# Mutating a helical minibinder against ribosomal protein bL9

A methionine on a helix of bacterial large ribosomal subunit protein bL9 lay at the centre of this binding site, with a second methionine one turn along and charged side chains around the rim. The starting design, a 78-residue minibinder, placed two helices against that surface. All structures and binding outcomes here came from prediction, and none was measured experimentally.

Target: MKVIFLKDFENKGKRGEIKEVKDGFARNFLIPQQIAIEATPSNIRMIEEMEKVAKRKREKKLKQAKEIKKKLKETSITINIKAGQDDKLFGAITSEMIAEAIKKQTNLEIDRHQIVLEEPIKKLGIYKIPVRLAEGIEGEIKVWVVREK

Starting binder: QRKLFEAMVEIMVDFMEKMEEIEERIEEIEEEEEEGGGEEARRERRRLLREYRRIKALARIFFALLQLYLKNQKKDDQ

Predicted complex (target, then binder):
């Protein structure tokens, strides 16, 4: 039986691949689990159109991510926070605080999960924080952590 | 009619993208649980699994509607 894979499945098939498989494997596992469907002309046409739409959306996302990456490179943000005499913060700066500062100061919508911060910032200084924008595209935002007067 | 089909396909792609996002989030939470994550990580994982099942069920229905639409369109073209 010929099937078309809806998603990657181990070494047996890749998403969008049309492949001959044993009838029992298709009927009793791949199709019920929605890993693949029968490669009928209607189903092939449907999958081809879905691939076109997904490709177009990825290209648009990639273009937007590159624009945001360029804007992030040209921009820095400032976070004012209370600190002691040894430059240690009384609190910490989190991904959420950075995302909010980006929105307020640059009007870019960056989700806190896009901010790559292994641990909260606990000292004054200048930080270059990676930002995930799209698959394979990572930007960087300069964050000025300065003493609140 | 062709614009309807394209719109339905776009919705289907949106469902699949949302499912992928939830899968990635679940994998992150599973890593947190292995590193000693608490009850909050377990509750979040359960919430995401419920959302995933709902979206998968809707996607399954919508996929069947797409197949039916194509079957009827082929009949009209003949």
């Amino acid at each position: 039986m010929k099937v078309i894979f809806l998603k990657d499945f181990e070494n047996k098939g890749k998403r969008g691949e049309i492949k001959e498989v044993k009838d029992g494997f298709a009927r009793n596992f791949l199709i019920p689990q929605q890993i693949a469907i029968e490669a009928t002309p209607s189903n092939i046409r449907m999958i081809e159109e879905m691939e076109k739409v997904a490709k177009r959306k990825r290209e648009k996302k990639l273009k937007q991510a590159k624009e945001i990456k360029k804007k992030l490179k040209e921009t820095s943000i400032t976070i004012n926070i209370k600190a002691g005499q040894d430059d240690k913060l009384f609190g910490a700066i989190t991904s959420e605080m950075i995302a909010e500062a980006i929105k307020k100061q640059t009007n870019l919508e960056i989700d806190r999960h896009q901010i790559v911060l292994e641990e909260p910032i606990k000292k004054l200084g200048i930080y270059k924080i990676p930002v995930r924008l799209a698959e394979g595209i990572e930007g960087e935002i300069k964050v000025w952590v300065v003493r609140e007067k | 009619q062709r614009k309807l089909f394209e719109a339905m396909v776009e919705i289907m792609v949106d469902f699949m993208e949302k499912m992928e996002e939830i899968e990635e989030r679940i994998e992150e939470i599973e890593e947190e649980e292995e590193e000693g994550g608490g009850e909050e990580a377990r509750r979040e994982r359960r919430r995401l699994l419920r959302e995933y099942r709902r979206i998968k069920a809707l996607a399954r229905i919508f996929f069947a509607l797409l197949q039916l639409y194509l079957k009827n369109q082929k009949k009209d073209d003949q």

At the start, the binder's V9, M12, V13 and M16 in helix 1 covered target M50, while its F63, L66, Q67 and L70 in helix 2 surrounded target M46. Each mutant was built on the current lead, the best design so far, and compared with it. Mutations always refer to binder residues.

## 1. M16E and K74D

With M16E and K74D, predicted affinity increased over the starting design. Position 16 in helix 1 gave up packing on target M50 for a salt bridge to target R15, which binder E20 stopped pairing with. In helix 2, K74 had lacked a stable partner, whereas D74 hydrogen-bonded to target S42 and paired with target R45. Both acids plausibly suited the arginines at the rim, although their contributions could not be separated. This mutant became the current lead.

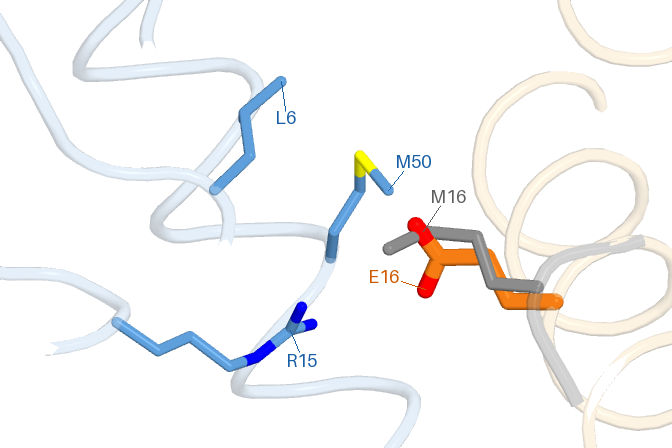
M16E near target L6, R15 and M50, with the old side chain in gray, the new one in orange and target residues in blue. In every panel, a dashed line is a polar contact in that particular model; some don't hold up in repeat predictions, and the text doesn't count them.

## 2. R2Q, R25K and L66F

The mutant carrying R2Q, R25K and L66F scored above the current lead. In helix 1, Q2 hydrogen-bonded to target R45, where the like-charged R2 had held no contact. K25 formed a salt bridge with target D111, whereas R25 had only grazed target H113. In helix 2, F66 lay against target M46 as leucine had. The new polar pairings may have helped, but no mutation was tested alone. All three were carried forward.

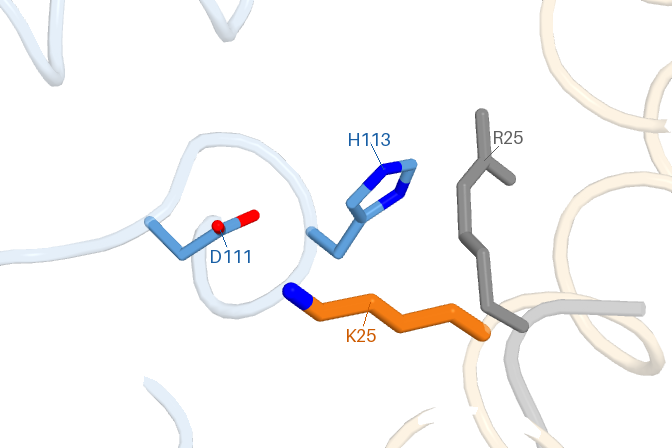
R25K beside target D111 and H113.

## 3. D14E, E16R and F66I

Together, D14E, E16R and F66I were computed to be unfavorable. The longer E14 lost aspartate's salt bridge to target K57. R16 found target E51, but it also put a positive charge beside target R15, the former partner of E16. I66 still touched target M46. Charge repulsion and the lost pairings were plausible causes, and the mutant was dropped.

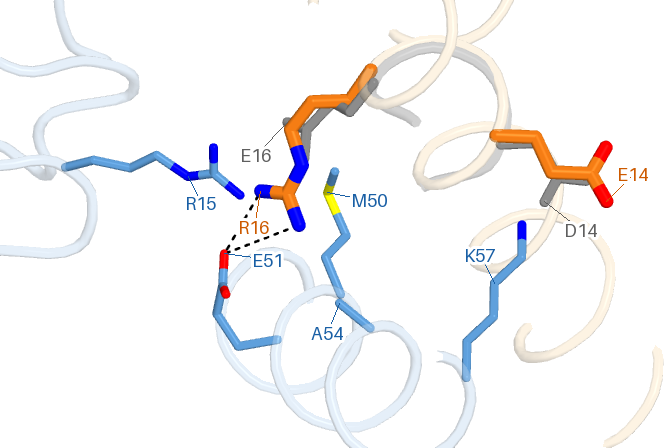
E16R and D14E among target R15, M50, E51, A54 and K57.

## 4. E17D, E28L, E44A and R60F

Combining E17D, E28L, E44A and R60F left predicted affinity about unchanged. In helix 1, D17 preserved the salt bridge to target K57, and L28 settled against target H113, which glutamate had only skimmed. In helix 2, A44 lost a faint contact with target R112, while F60 stayed on target Q34 and added a backbone hydrogen bond. Any gains were apparently small or offset, so the current lead stood.

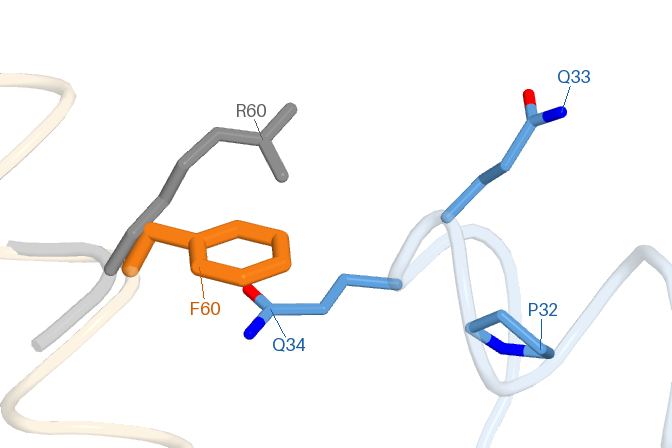
R60F next to target P32, Q33 and Q34.

## 5. R43A

R43A scored level with the current lead. Neither arginine nor alanine at this helix 2 position held a contact with the target, which probably explained the indifference. The mutation was not kept.

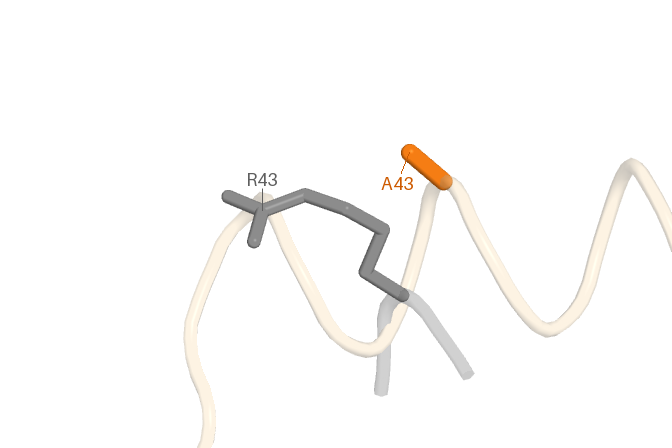
R43A, with no target residue near enough to be drawn.

## 6. F5Y, E17M and F63A

F5Y, E17M and F63A came out roughly even with the current lead in the prediction. In helix 1, F5 had rested on target R45, M46 and E49; tyrosine kept R45 and hydrogen-bonded to the M46 backbone. M17 replaced a salt bridge to target K57 with packing. In helix 2, A63 lost the phenylalanine's contacts with target L6, Q34 and I37. The new contacts, including a salt bridge from binder E20 to target R58, may have compensated. None of the mutations was retained.

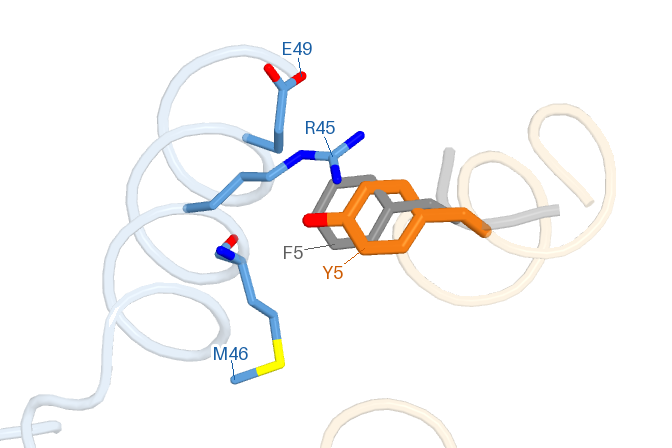
F5Y against target R45, M46 and E49.

## 7. E28L, R60V and F63T

The E28L, R60V and F63T mutant underperformed in silico. L28 again lay on target H113, and V60 maintained contact with target Q34. T63, however, no longer held target L6, Q34 or I37. Leaving that largely nonpolar patch uncovered was the likeliest cost, though three simultaneous changes could not prove it. The current lead was unchanged.

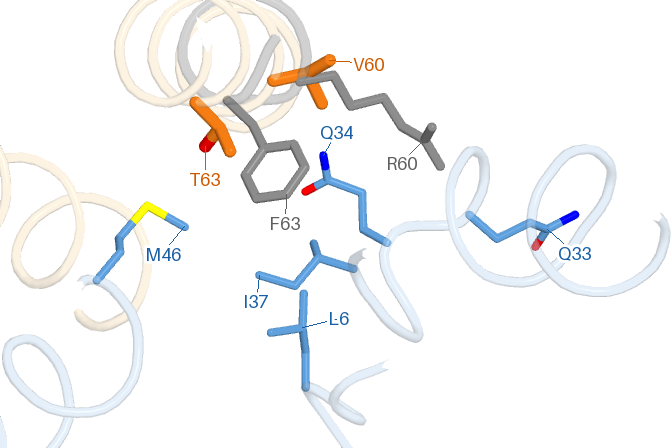
F63T and R60V with target L6, Q33, Q34, I37 and M46.

## 8. E6L, E10N and E21Y

E6L, E10N and E21Y, all in helix 1, were computed to be neutral overall. L6 replaced a like-charge approach to target E49 with packing. N10 gave up a salt bridge to target K57 and leaned on target V53, while Y21 lost glutamate's marginal touch on target K61. Relieved repulsion may have balanced the lost attraction. The mutant was set aside.

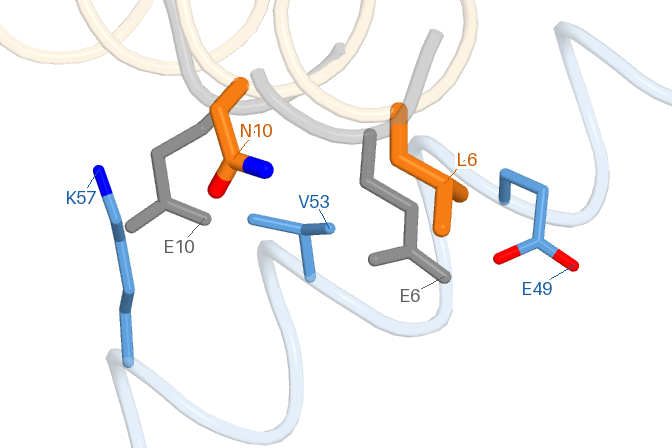
E10N and E6L along target E49, V53 and K57.

## 9. R60F

On its own, R60F made no appreciable difference to predicted affinity. Phenylalanine sat against target Q34 as arginine had, with the backbone hydrogen bond seen in mutant 4. That glutamine seemed to accept either side chain as a neighbour, and the current lead kept R60.

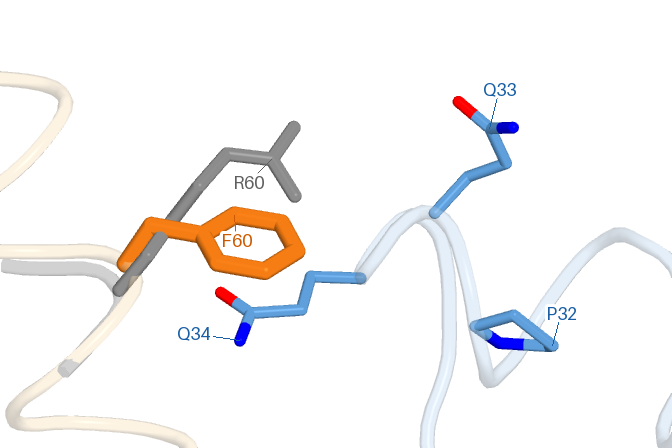
R60F alongside target P32, Q33 and Q34.

## 10. F63T

F63T alone scored far below the current lead. The phenylalanine ring had spanned target L6, Q34 and I37, and the short, polar threonine made no lasting contact. With the mutation isolated, the loss could be assigned to position 63, most likely through missing hydrophobic packing. That suggested the alanine in mutant 6 had been cushioned by its companion mutations, or was better tolerated in a helix than branched threonine. F63 stayed.

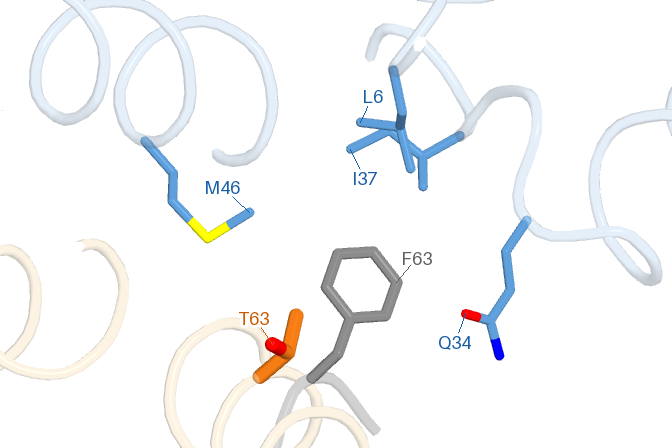
F63T facing target L6, Q34, I37 and M46.

## 11. E28D and F63V

Predicted affinity decreased with E28D and F63V. D28 gained a salt bridge to target R132, but V63, like threonine, lost hold of target L6, Q34 and I37. Since valine is nonpolar, the result hinted that position 63 needed reach as well as hydrophobicity, although D28 may have contributed. Both mutations were discarded.

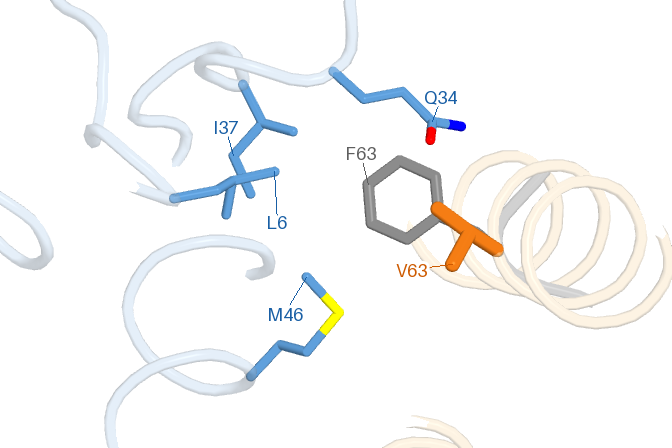
F63V opposite target L6, Q34, I37 and M46.

## 12. E10K and K71R

E10K with K71R performed on a par with the current lead in silico. The charge reversal in helix 1 removed the salt bridge to target K57, and position 71 in helix 2 had no stable partner with either side chain. Binder D14 and E17 also paired with target K57, perhaps making E10 dispensable. Neither mutation was adopted.

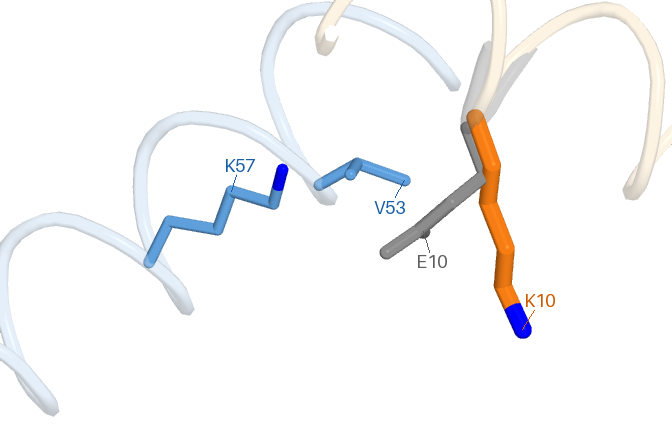
E10K near target V53 and K57.

## 13. E16D and D74W

The prediction placed E16D with D74W about level with the current lead. The shorter D16 lost the salt bridge to target R15 and only brushed target M50. W74 exchanged a hydrogen bond to target S42 for packing on it. The large ring may have made up for the lost polar contacts, or those contacts may have mattered little by then. The current lead remained.

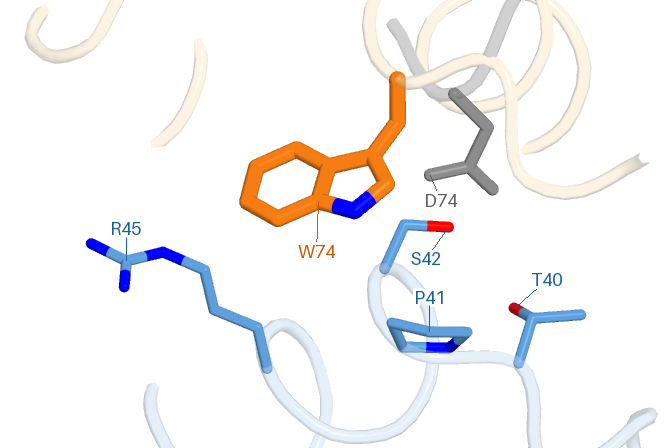
D74W beside target T40, P41, S42 and R45.

## 14. E16D, E28H, I29L and R60S

E16D, E28H, I29L and R60S together scored about the same as the current lead. D16 again fell short of target R15, and the small S60 kept only slight contact with target Q34. H28 lay against target H113, while the weak contact at position 29 shifted from target H113 to R112. Added packing at position 28 possibly offset the losses. Nothing was carried forward.

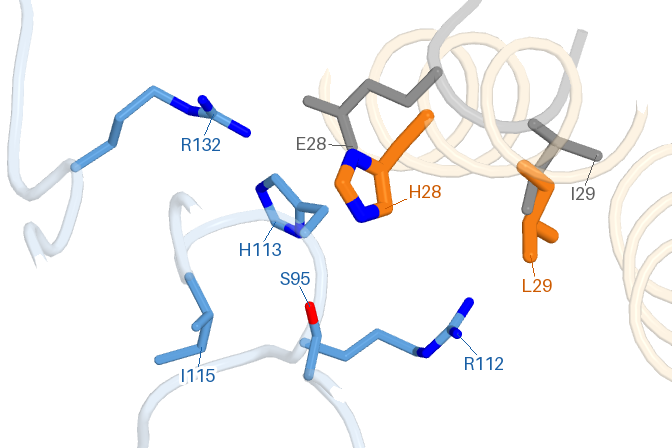
E28H and I29L with target S95, R112, H113, I115 and R132.

## 15. E28F

The single mutation E28F came out ahead in the prediction. Glutamate at this helix 1 position had merely grazed target H113 and R132, whereas phenylalanine rested on H113. Neighbouring binder residues engaged too: K25 touched target H113, E44 hydrogen-bonded to it, and E32 paired with target R112. The salt bridge from binder E17 to target K57 was lost. A broad nonpolar ring probably suited the histidine's flat face and steadied this end of the interface. Leucine and histidine had also reached it without a gain, but only in combination with other mutations. This mutant became the current lead.

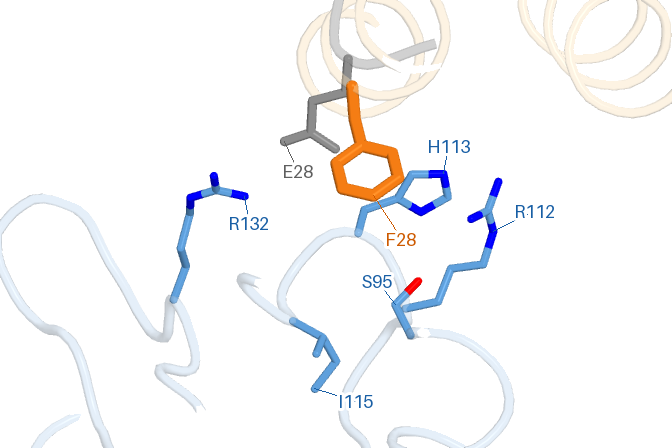
E28F among target S95, R112, H113, I115 and R132.

## 16. E6M, I29V, E35R and R60F

The mutant with E6M, I29V, E35R and R60F outperformed the current lead in silico. In helix 1, M6 packed against target E49, removing a like-charge approach. R35 reached target E118, where E35 had made no stable contact, and V29 loosened isoleucine's contact with target H113. In helix 2, F60 kept the contacts with target Q34 but lost a hydrogen bond to the target P32 backbone. Since R60F alone had been neutral earlier, removing acids near target glutamates was a plausible but unisolated explanation. All four mutations were kept.

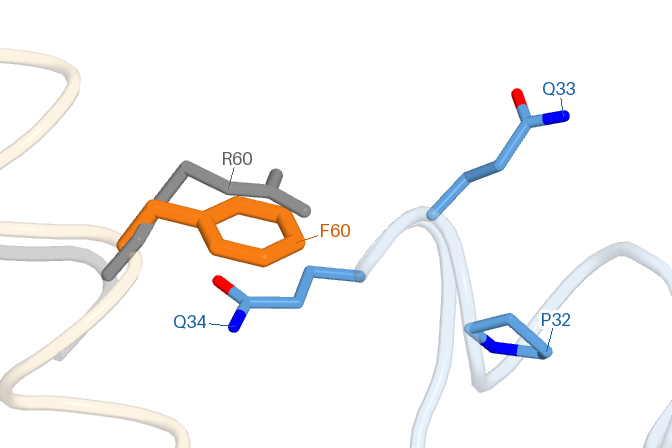
R60F by target P32, Q33 and Q34.

## The best design

Mutant 16 was the best overall. It scored far above the starting design, and its interface was predicted with confidence. It carried Q2, M6, E16, K25, F28, V29, R35, F60, F66 and D74 as its changed residues.

Final binder: QQKLFMAMVEIMVDFEEKMEEIEEKIEFVEEEEERGGGEEARRERRRLLREYRRIKALAFIFFALFQLYLKNQDKDDQ

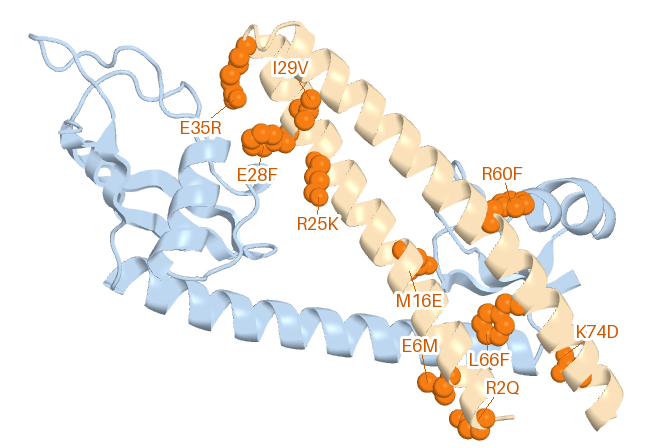
The final complex, with the target in pale blue, the binder in pale orange and side chains that differ from the start as orange spheres.

## What the predictions favor for bL9

The predictions favored a nonpolar core, with binder F5, V9, M12, V13, F66 and L70 covering target M46 and M50. The clearest preferences, each isolated by a single mutation, were for phenylalanine at binder position 63, over target L6 and I37, and at position 28, against target H113.

Around that core, the best design matched the target's charges: acids at binder positions 14 and 17 faced K57, an acid at 16 faced R15, acids at 32 and 44 faced R112, and a lysine at 25 faced D111. Binder Q2, Q67 and D74 hydrogen-bonded to target R45, N43 and S42, respectively. These preferences were less certain, having been tested only in groups or not at all. Binder positions 10, 43, 60 and 71 appeared tolerant.

The predictions argued most strongly against short, branched side chains at position 63. More tentatively, they argued against like charges across the interface, such as arginine at binder position 16 beside target R15, or glutamate at binder position 6 beside target E49.